# Fitting a nanobody to a PemK/MazF family toxin

A protein surface that mixes hydrocarbon side chains, charges and exposed backbone poses a chemical problem: a binder must cover the greasy parts without stranding polar groups away from water. The site here, on a type II toxin-antitoxin system PemK/MazF family toxin, is such a surface, built mostly from strands and loops.

Target sequence: MLQPDLLECGDVVIVTLPTSTPRGREQQGTRPAVVVGIPWAEVRYPMLMIAPLTTQSGSWVFNNPSLYPRLPASAGGLPLSSIVLLDQTRGLDINRVLTYLGTLTPEQYVPIVDGLTQLFRQ

Starting nanobody: QVQLVESGGGLVQAGGSLRLSCAASGFTVSLVAMAWYRQAPGKEREWVAAILGNGDGTRYADSVKGRFTISRDNAKNTVYLQMNSLKPEDTAVYYCNVFNLKSLDSITEYWGQGTQVTVSA

Here is the predicted structure of the unmutated complex.
């Protein structure tokens, strides 16, 4: 079990995403994610904000690149080119983080922050 | 078939050193992130260290930072945990771990059998 103070924004981790009823199209199960927020100071529970990743692509990636930033192979320890699903950014208990894979470079992380900023400033 | 086999554990006096090995088969260690965990009696398994899949990065739990070093030898397909300045609190079964990332939509977790480390006061 990882501790919250060992994680940084821009870390790529493996998480276990819970399943839900009713079932939606959210990513579920064991998968990689980017740490995009770490609550500060005294917290009620050790939560993180994460955005999941996929290798599946489609026109939606090219039509909306700010919501779906692309990462090249090797980024953050990922073996394949990946897409960050900013529309699925969520809170997650630290107990669901299984391990580190790597850390994004600032150049790779900036588009993720920009996309989230755009999403939240609507 | 992915297999992980830990070795190098044993009994050691406080202040001593051990090097654990995790021999891997069925995949190439240079291409993936690997981690060491430990489980002390009556406690939950805890993460200790990771070597990142992009070759240069390492991360350590605060309790071992400065004392433990994770590394890999690609020629031997093996990951190591060099443990220096050992304390009785480091007594645990140590496990290595890998996630198979051939598909980000189908990730498989693998563990070794563990190797016991006992640090006497």
């Amino acid at each position: 079990m990882l501790q919250p103070d060992l994680l940084e924004c821009g870390d790529v981790v493996i998480v276990t995403l819970p399943t839900s009823t009713p079932r939606g199209r959210e990513q579920q199960g064991t998968r990689p994610a980017v740490v995009v927020g770490i609550p500060w100071a005294e917290v009620r529970y050790p939560m993180l904000m994460i955005a999941p990743l996929t290798t599946q692509s489609g026109s939606w990636v090219f039509n909306n690149p700010s919501l779906y930033p692309r990462l090249p192979a090797s980024a953050g320890g990922l073996p394949l080119s990946s897409i960050v699903l900013l529309d699925q950014t969520r809170g997650l208990d630290i107990n669901r983080v299984l391990t580190y894979l790597g850390t994004l470079t600032p150049e790779q992380y900036v588009p993720i922050v920009d996309g989230l900023t755009q999403l939240f400033r609507q | 078939q992915v297999q992980l086999v830990e070795s190098g554990g044993g009994l050691v006096q406080a202040g001593g050193s051990l090097r654990l090995s995790c021999a891997a088969s069925g995949f190439t260690v240079s291409l993936v992130a690997m981690a060491w965990y430990r489980q002390a009696p009556g406690k939950e398994r805890e993460w200790v260290a990771a070597i990142l899949g992009n070759g240069d990065g390492t991360r350590y739990a605060d309790s071992v930072k400065g004392r433990f070093t994770i590394s890999r030898d690609n020629a031997k397909n093996t990951v190591y945990l060099q443990m220096n300045s050992l304390k009785p609190e480091d007594t645990a079964v140590y496990y290595c771990n890998v996630f198979n990332l051939k598909s980000l939509d189908s990730i498989t977790e693998y563990w070794g059998q563990g190797t016991q480390v006992t640090v006497s006061a």

All structures and outcomes are computed, so each change in binding is a prediction rather than a measurement. Each candidate is made from, and compared with, the best design so far, called the reference. Numbering is sequential along each chain and follows no antibody scheme. Residues belong to the binder unless marked as the target's.

## F99L

F99, in CDR3, rests against the target's strand residues I14, L98 and T99. Replacing it with leucine brings a large predicted loss.

The candidate cannot be placed reliably on the target, so its contacts are unknown. Leucine is still hydrophobic, which suggests that the reach or shape of the side chain matters here.

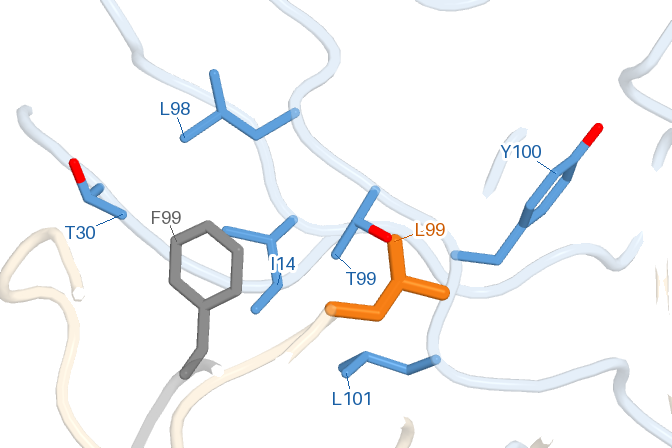
F99L is shown near target I14, L98 and T99, with the old side chain gray, the new one orange and target residues blue. In every panel, a dashed line is a polar contact in that particular model; a bond that most other predictions lack is treated as absent in the text.

## G53A + F99R + S106D

G53 in CDR2 grazes target L101, F99 covers target I14, L98 and T99, and S106 in CDR3 has no lasting partner. With all three replaced, the candidate is about level with the reference.

A53 forms a backbone-to-backbone hydrogen bond with target L101, R99 keeps the ring's packing partners, and D106 stays free. Elsewhere, CDR3 packing shifts, and R59 and L104 lose hydrogen bonds. Arginine's long chain and flat tip may stand in for a ring, although the replacements could be offsetting one another.

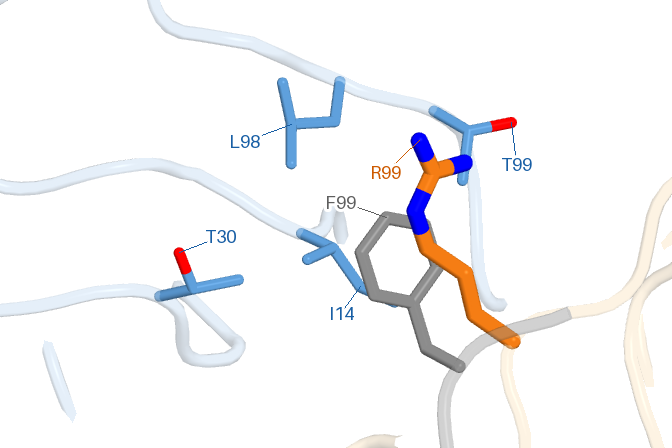
F99R is shown with target I14, T30, L98 and T99.

## G53S

Serine adds a small polar side chain where G53 brushes target L101. Predicted binding is essentially unchanged.

S53 only skims target G77, and D105 loses its hydrogen bond to target Q56. There seems to be room for a small side chain, but the hydroxyl finds no steady partner.

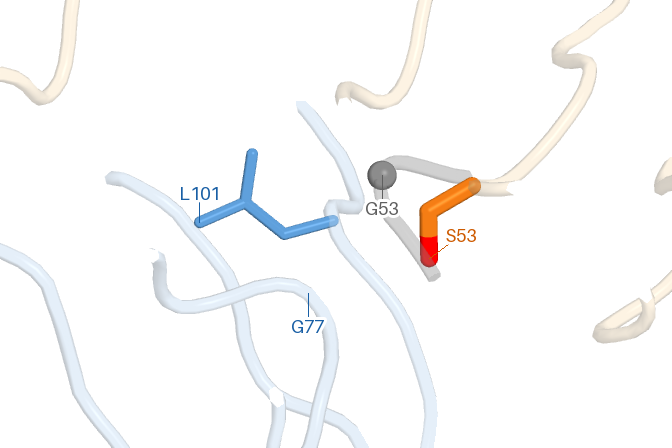
G53S is shown with target G77 and L101.

## G53R + F99L + I107R

Arginines replace G53, beside target L101, and the CDR3 residue I107, which lies against target T30 and R31. Leucine replaces the F99 ring over target I14, L98 and T99. The candidate is far inferior by the score.

No dependable binding geometry emerges. F99L alone is enough for a large loss, so neither arginine can be judged from this result.

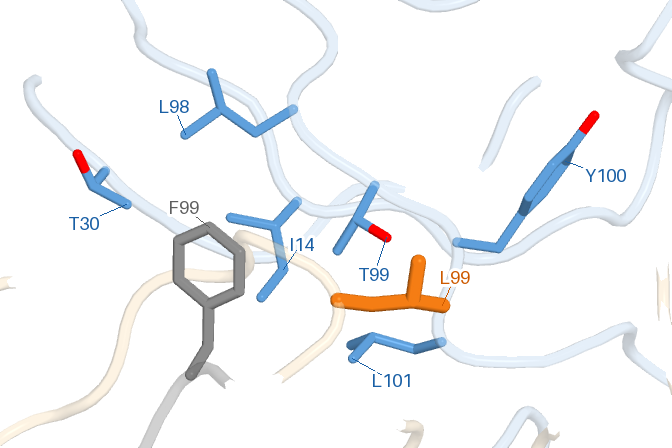
F99L is shown among target I14, L98, T99 and Y100.

## R59D

R59, in CDR2, forms salt bridges with target E8 and D11, hydrogen bonds to target T103 and the target L6 backbone, and leans on target Y100. Changing it to aspartate causes a large predicted loss.

The model finds no convincing placement. The likely reason is that a short, negative side chain cannot span these partners and is repelled by the two acids that arginine pairs with.

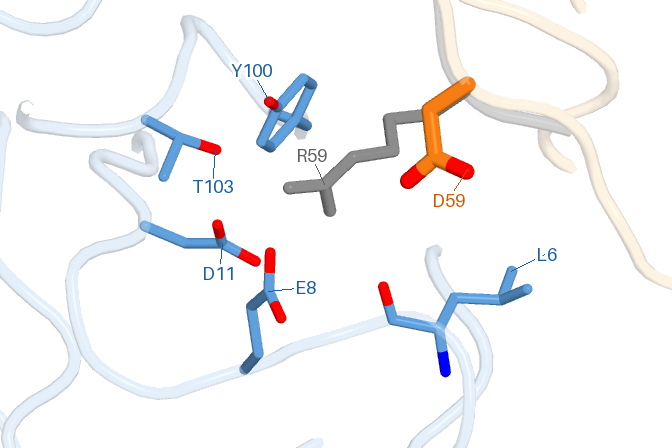
R59D is shown with target L6, E8, D11, Y100 and T103.

## L104I

L104, in CDR3, touches target P32, T55 and L78, while its backbone hydrogen bonds to target R31. Its isomer isoleucine makes little difference by the score.

I104 sits against target P32, L53, T54 and T55. The backbone bond disappears, as does the bond from D105 to target Q56. This patch apparently accepts either branching pattern, exchanging one set of contacts for another.

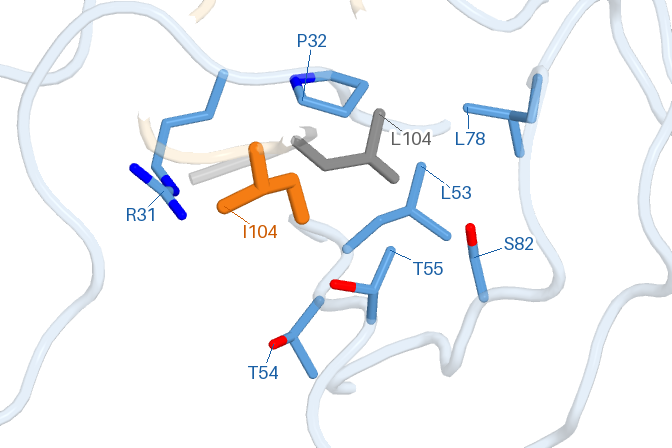
L104I is shown with target R31, P32, L53, T54, T55 and L78.

## L52A

L52, in CDR2, lies along target Y100, L101 and G102. Trimming it to alanine yields a predicted gain, and this candidate becomes the reference.

A52 touches only target Y100. L104 loses its contacts with target R31 and L78, and D105 its bond to target Q56. These losses do not explain the gain, though a smaller side chain may let CDR2 settle more comfortably against the strand.

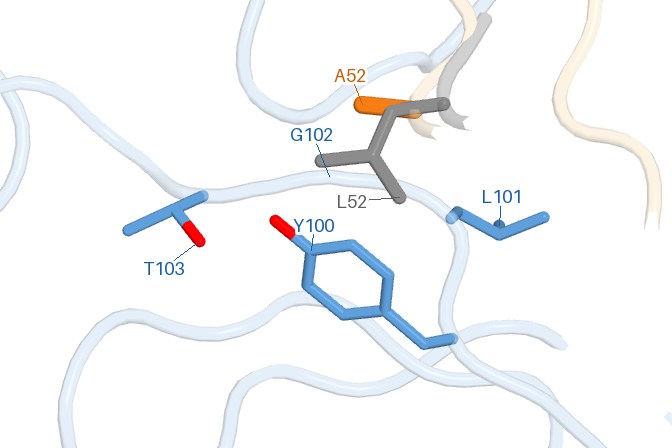
L52A is shown with target Y100, L101, G102 and T103.

## L101E

The binder's L101, in CDR3, nestles among target I14, P79 and L101. With glutamate in its place, the candidate is inferior by the score.

E101 keeps target P79 and L101 but loses I14, while the binder's L104 regains its backbone bond to target R31. A carboxylate among nonpolar neighbors probably gives up water without receiving a compensating partner.

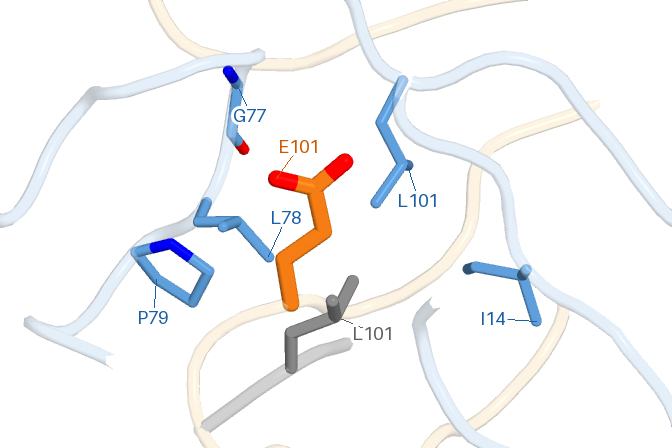
Binder L101E is shown with target I14, P79 and L101.

## D105S

Serine removes the charge from D105, the CDR3 residue that forms a salt bridge with target R31. The prediction hardly moves.

S105 makes only glancing contact with target T30 and R31. A salt bridge can contribute little overall when water solvates the separated charges nearly as well, which may be the case here.

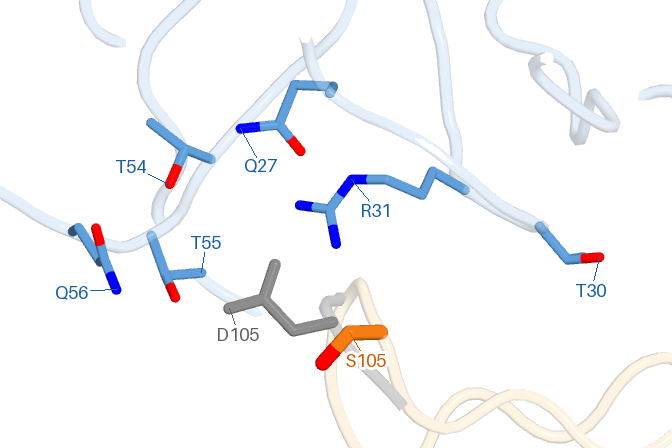
D105S is shown with target T30, R31 and Q56.

## A33Y + N54H + D105Y

A33 in CDR1 touches target L101. N54 in CDR2 fits against the target loop at S74, G76 and G77, hydrogen bonding to its backbone, and D105 pairs with target R31. Putting rings at all three positions produces a large predicted loss.

The complex is too uncertain to assign contacts. Crowding at position 33 or 54 is plausible, but no single replacement can be blamed.

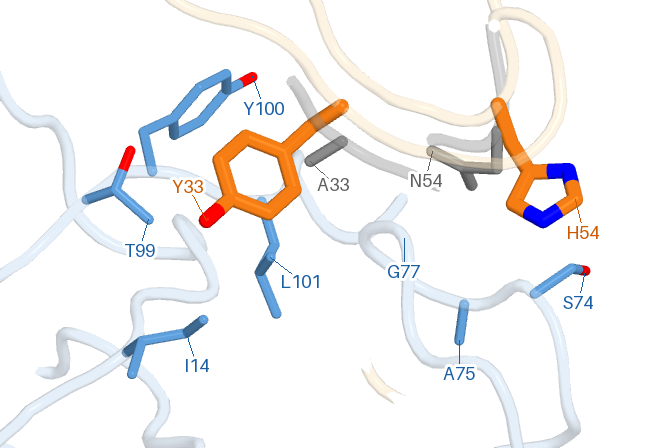
N54H and A33Y are shown with target S74, G77, Y100 and L101.

## A35H

A35, in CDR1, scarcely reaches target T99. The histidine candidate is superior by the score and becomes the reference, carrying L52A with it.

H35 hydrogen bonds to target T99 and the backbone of target Y100, and also packs against that tyrosine. N54 moves a hydrogen bond from the backbone of target S74 to that of target T103, and R59 bonds to the target L6 backbone. Y37 loses its bond to target L98, and A50 its contact with target Y100. Histidine probably helps by filling unused space while satisfying polar groups on the strand.

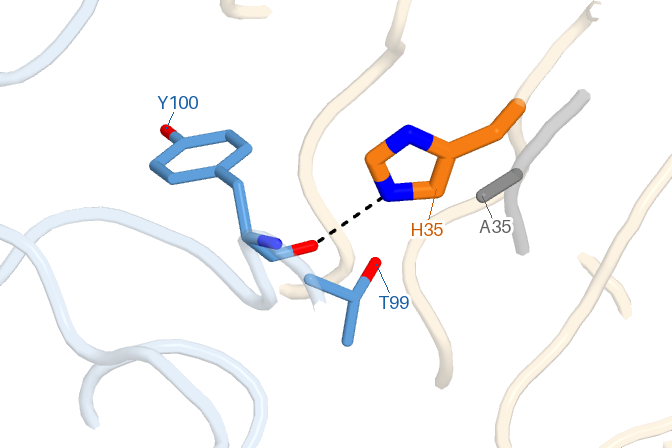
A35H is shown with target T99 and Y100.

## G57R + F99Y + S106D

Neither G57 in CDR2 nor S106 has a steady target contact, while F99 now rests on target L98 and T99. Together the replacements give a predicted gain, and all three pass into the reference.

R57 forms a salt bridge with target E8 and lies against target T103. Y99 covers target I14, L98 and T99, and D106 remains unpaired. In the framework, Y37 bonds to the target M1 backbone, and W47 adds packing with target M1 and Q3. The new charge pair and the ring's wider coverage are both plausible contributors, but neither is tested alone.

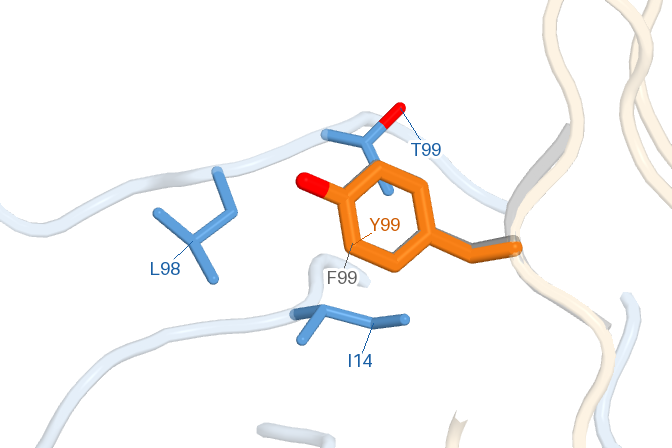
F99Y is shown with target I14, L98 and T99.

## L31P

L31, in CDR1, has only a faint contact with target G77. Proline here leads to a predicted loss.

P31 is just as peripheral, yet G53 loses the backbone bond that it makes to target L101 in the reference, and Y37 and W47 let go of target M1. R59 and L104 add some packing. Proline restricts the backbone and may disturb the neighboring loops indirectly.

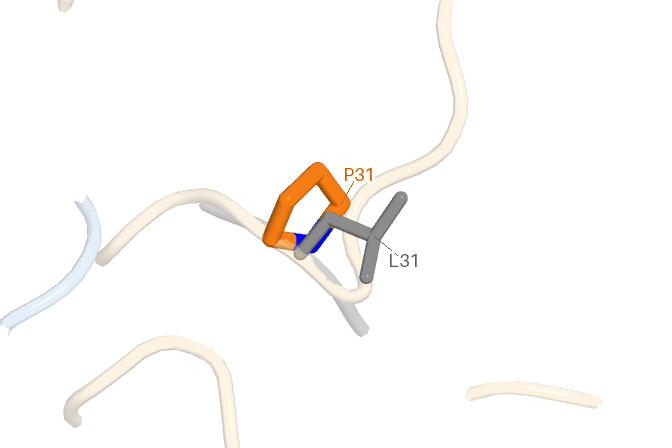
L31P is shown with no target residue near enough to draw.

## I107L

I107 now contacts target I14, T30 and R31. Leucine, which moves the side-chain branch outward by one carbon, is inferior by the score.

L107 retains target I14 and T30 but loses R31, and the framework contacts of Y37 and W47 with target M1 and Q3 lapse. Isoleucine's shape seems to fit better here, even though the two isomers are about equivalent at position 104.

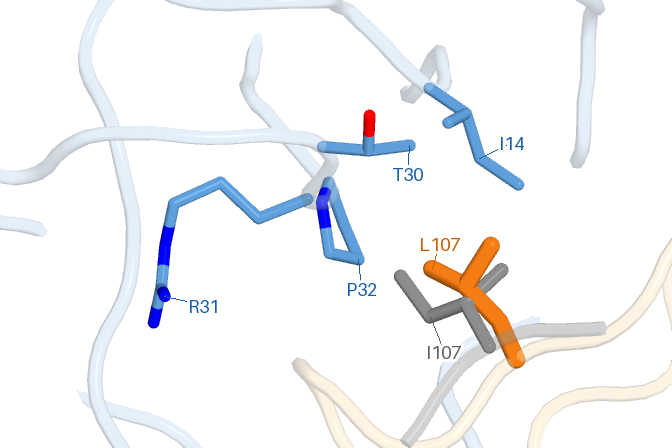
I107L is shown with target I14, T30, R31 and P32.

## D105S on the updated reference

D105 still pairs with target R31 when serine is tried again. The candidate and the reference come out about even.

S105 barely reaches target R31, which gains a hydrogen bond from the backbone of the binder's L104. The same result in two backgrounds strengthens the inference that this salt bridge is dispensable.

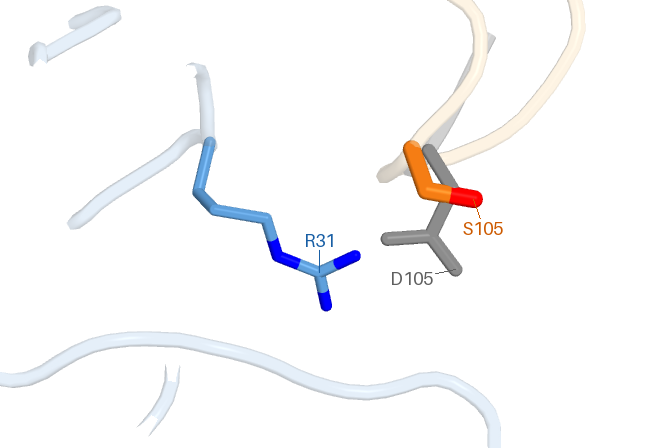
D105S is shown beside target R31.

## G53D

G53 shares a backbone-to-backbone hydrogen bond with target L101. Introducing aspartate results in a predicted loss.

D53 bonds to the target T103 backbone instead. R59 and L104 gain packing, but Y37 and W47 lose their hold on target M1 and Q3. Since serine is tolerated in an earlier background, as is alanine in combination, aspartate's charge or greater bulk may be what shifts the fit.

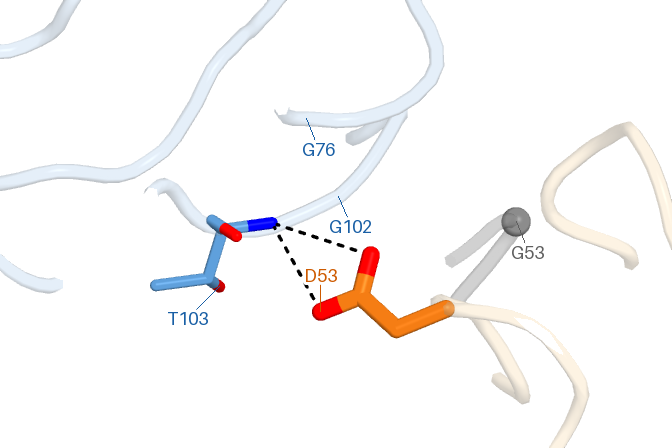
G53D is shown with target G76, G102 and T103.

## The resulting design

The best design carries A35H + L52A + G57R + F99Y + S106D. It shows a large predicted gain over the starting nanobody, and its interface is modelled with confidence.

Final sequence: QVQLVESGGGLVQAGGSLRLSCAASGFTVSLVAMHWYRQAPGKEREWVAAIAGNGDRTRYADSVKGRFTISRDNAKNTVYLQMNSLKPEDTAVYYCNVYNLKSLDDITEYWGQGTQVTVSA

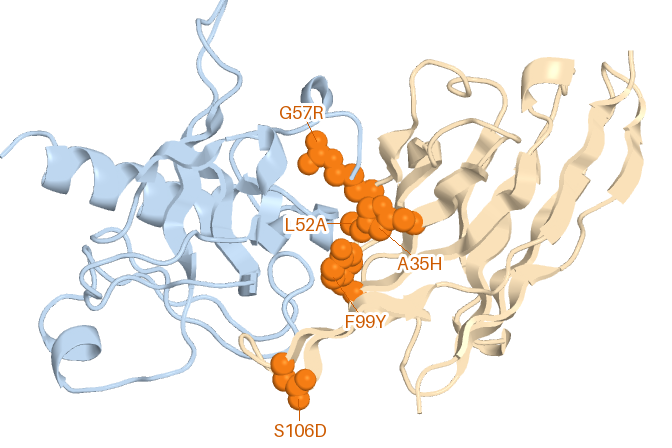
The whole complex is shown with the target pale blue, the binder pale orange and the side chains that differ from the start as orange spheres.

## What this target wants from a binder

The predictions favor an interface centered on the target strand from L98 to T103. Along it, they prefer a hydrogen-bonding histidine at binder position 35, a small residue at 52, and glycine or another small, neutral residue at 53. Position 99 suits an aromatic ring, though arginine is tolerated in one combination.

Opposite target E8 and D11, the predictions favor positive charge: R59, possibly reinforced by R57. In CDR3 they favor nonpolar packing, with leucine at 101, leucine or isoleucine at 104, and isoleucine at 107. The charge at 105 appears optional, and D106 has no demonstrated role.

The replacements to avoid, by these predictions, are acids at 53, 59 or 101, leucine at 99 or 107, proline at 31, and rings introduced together at 33, 54 and 105.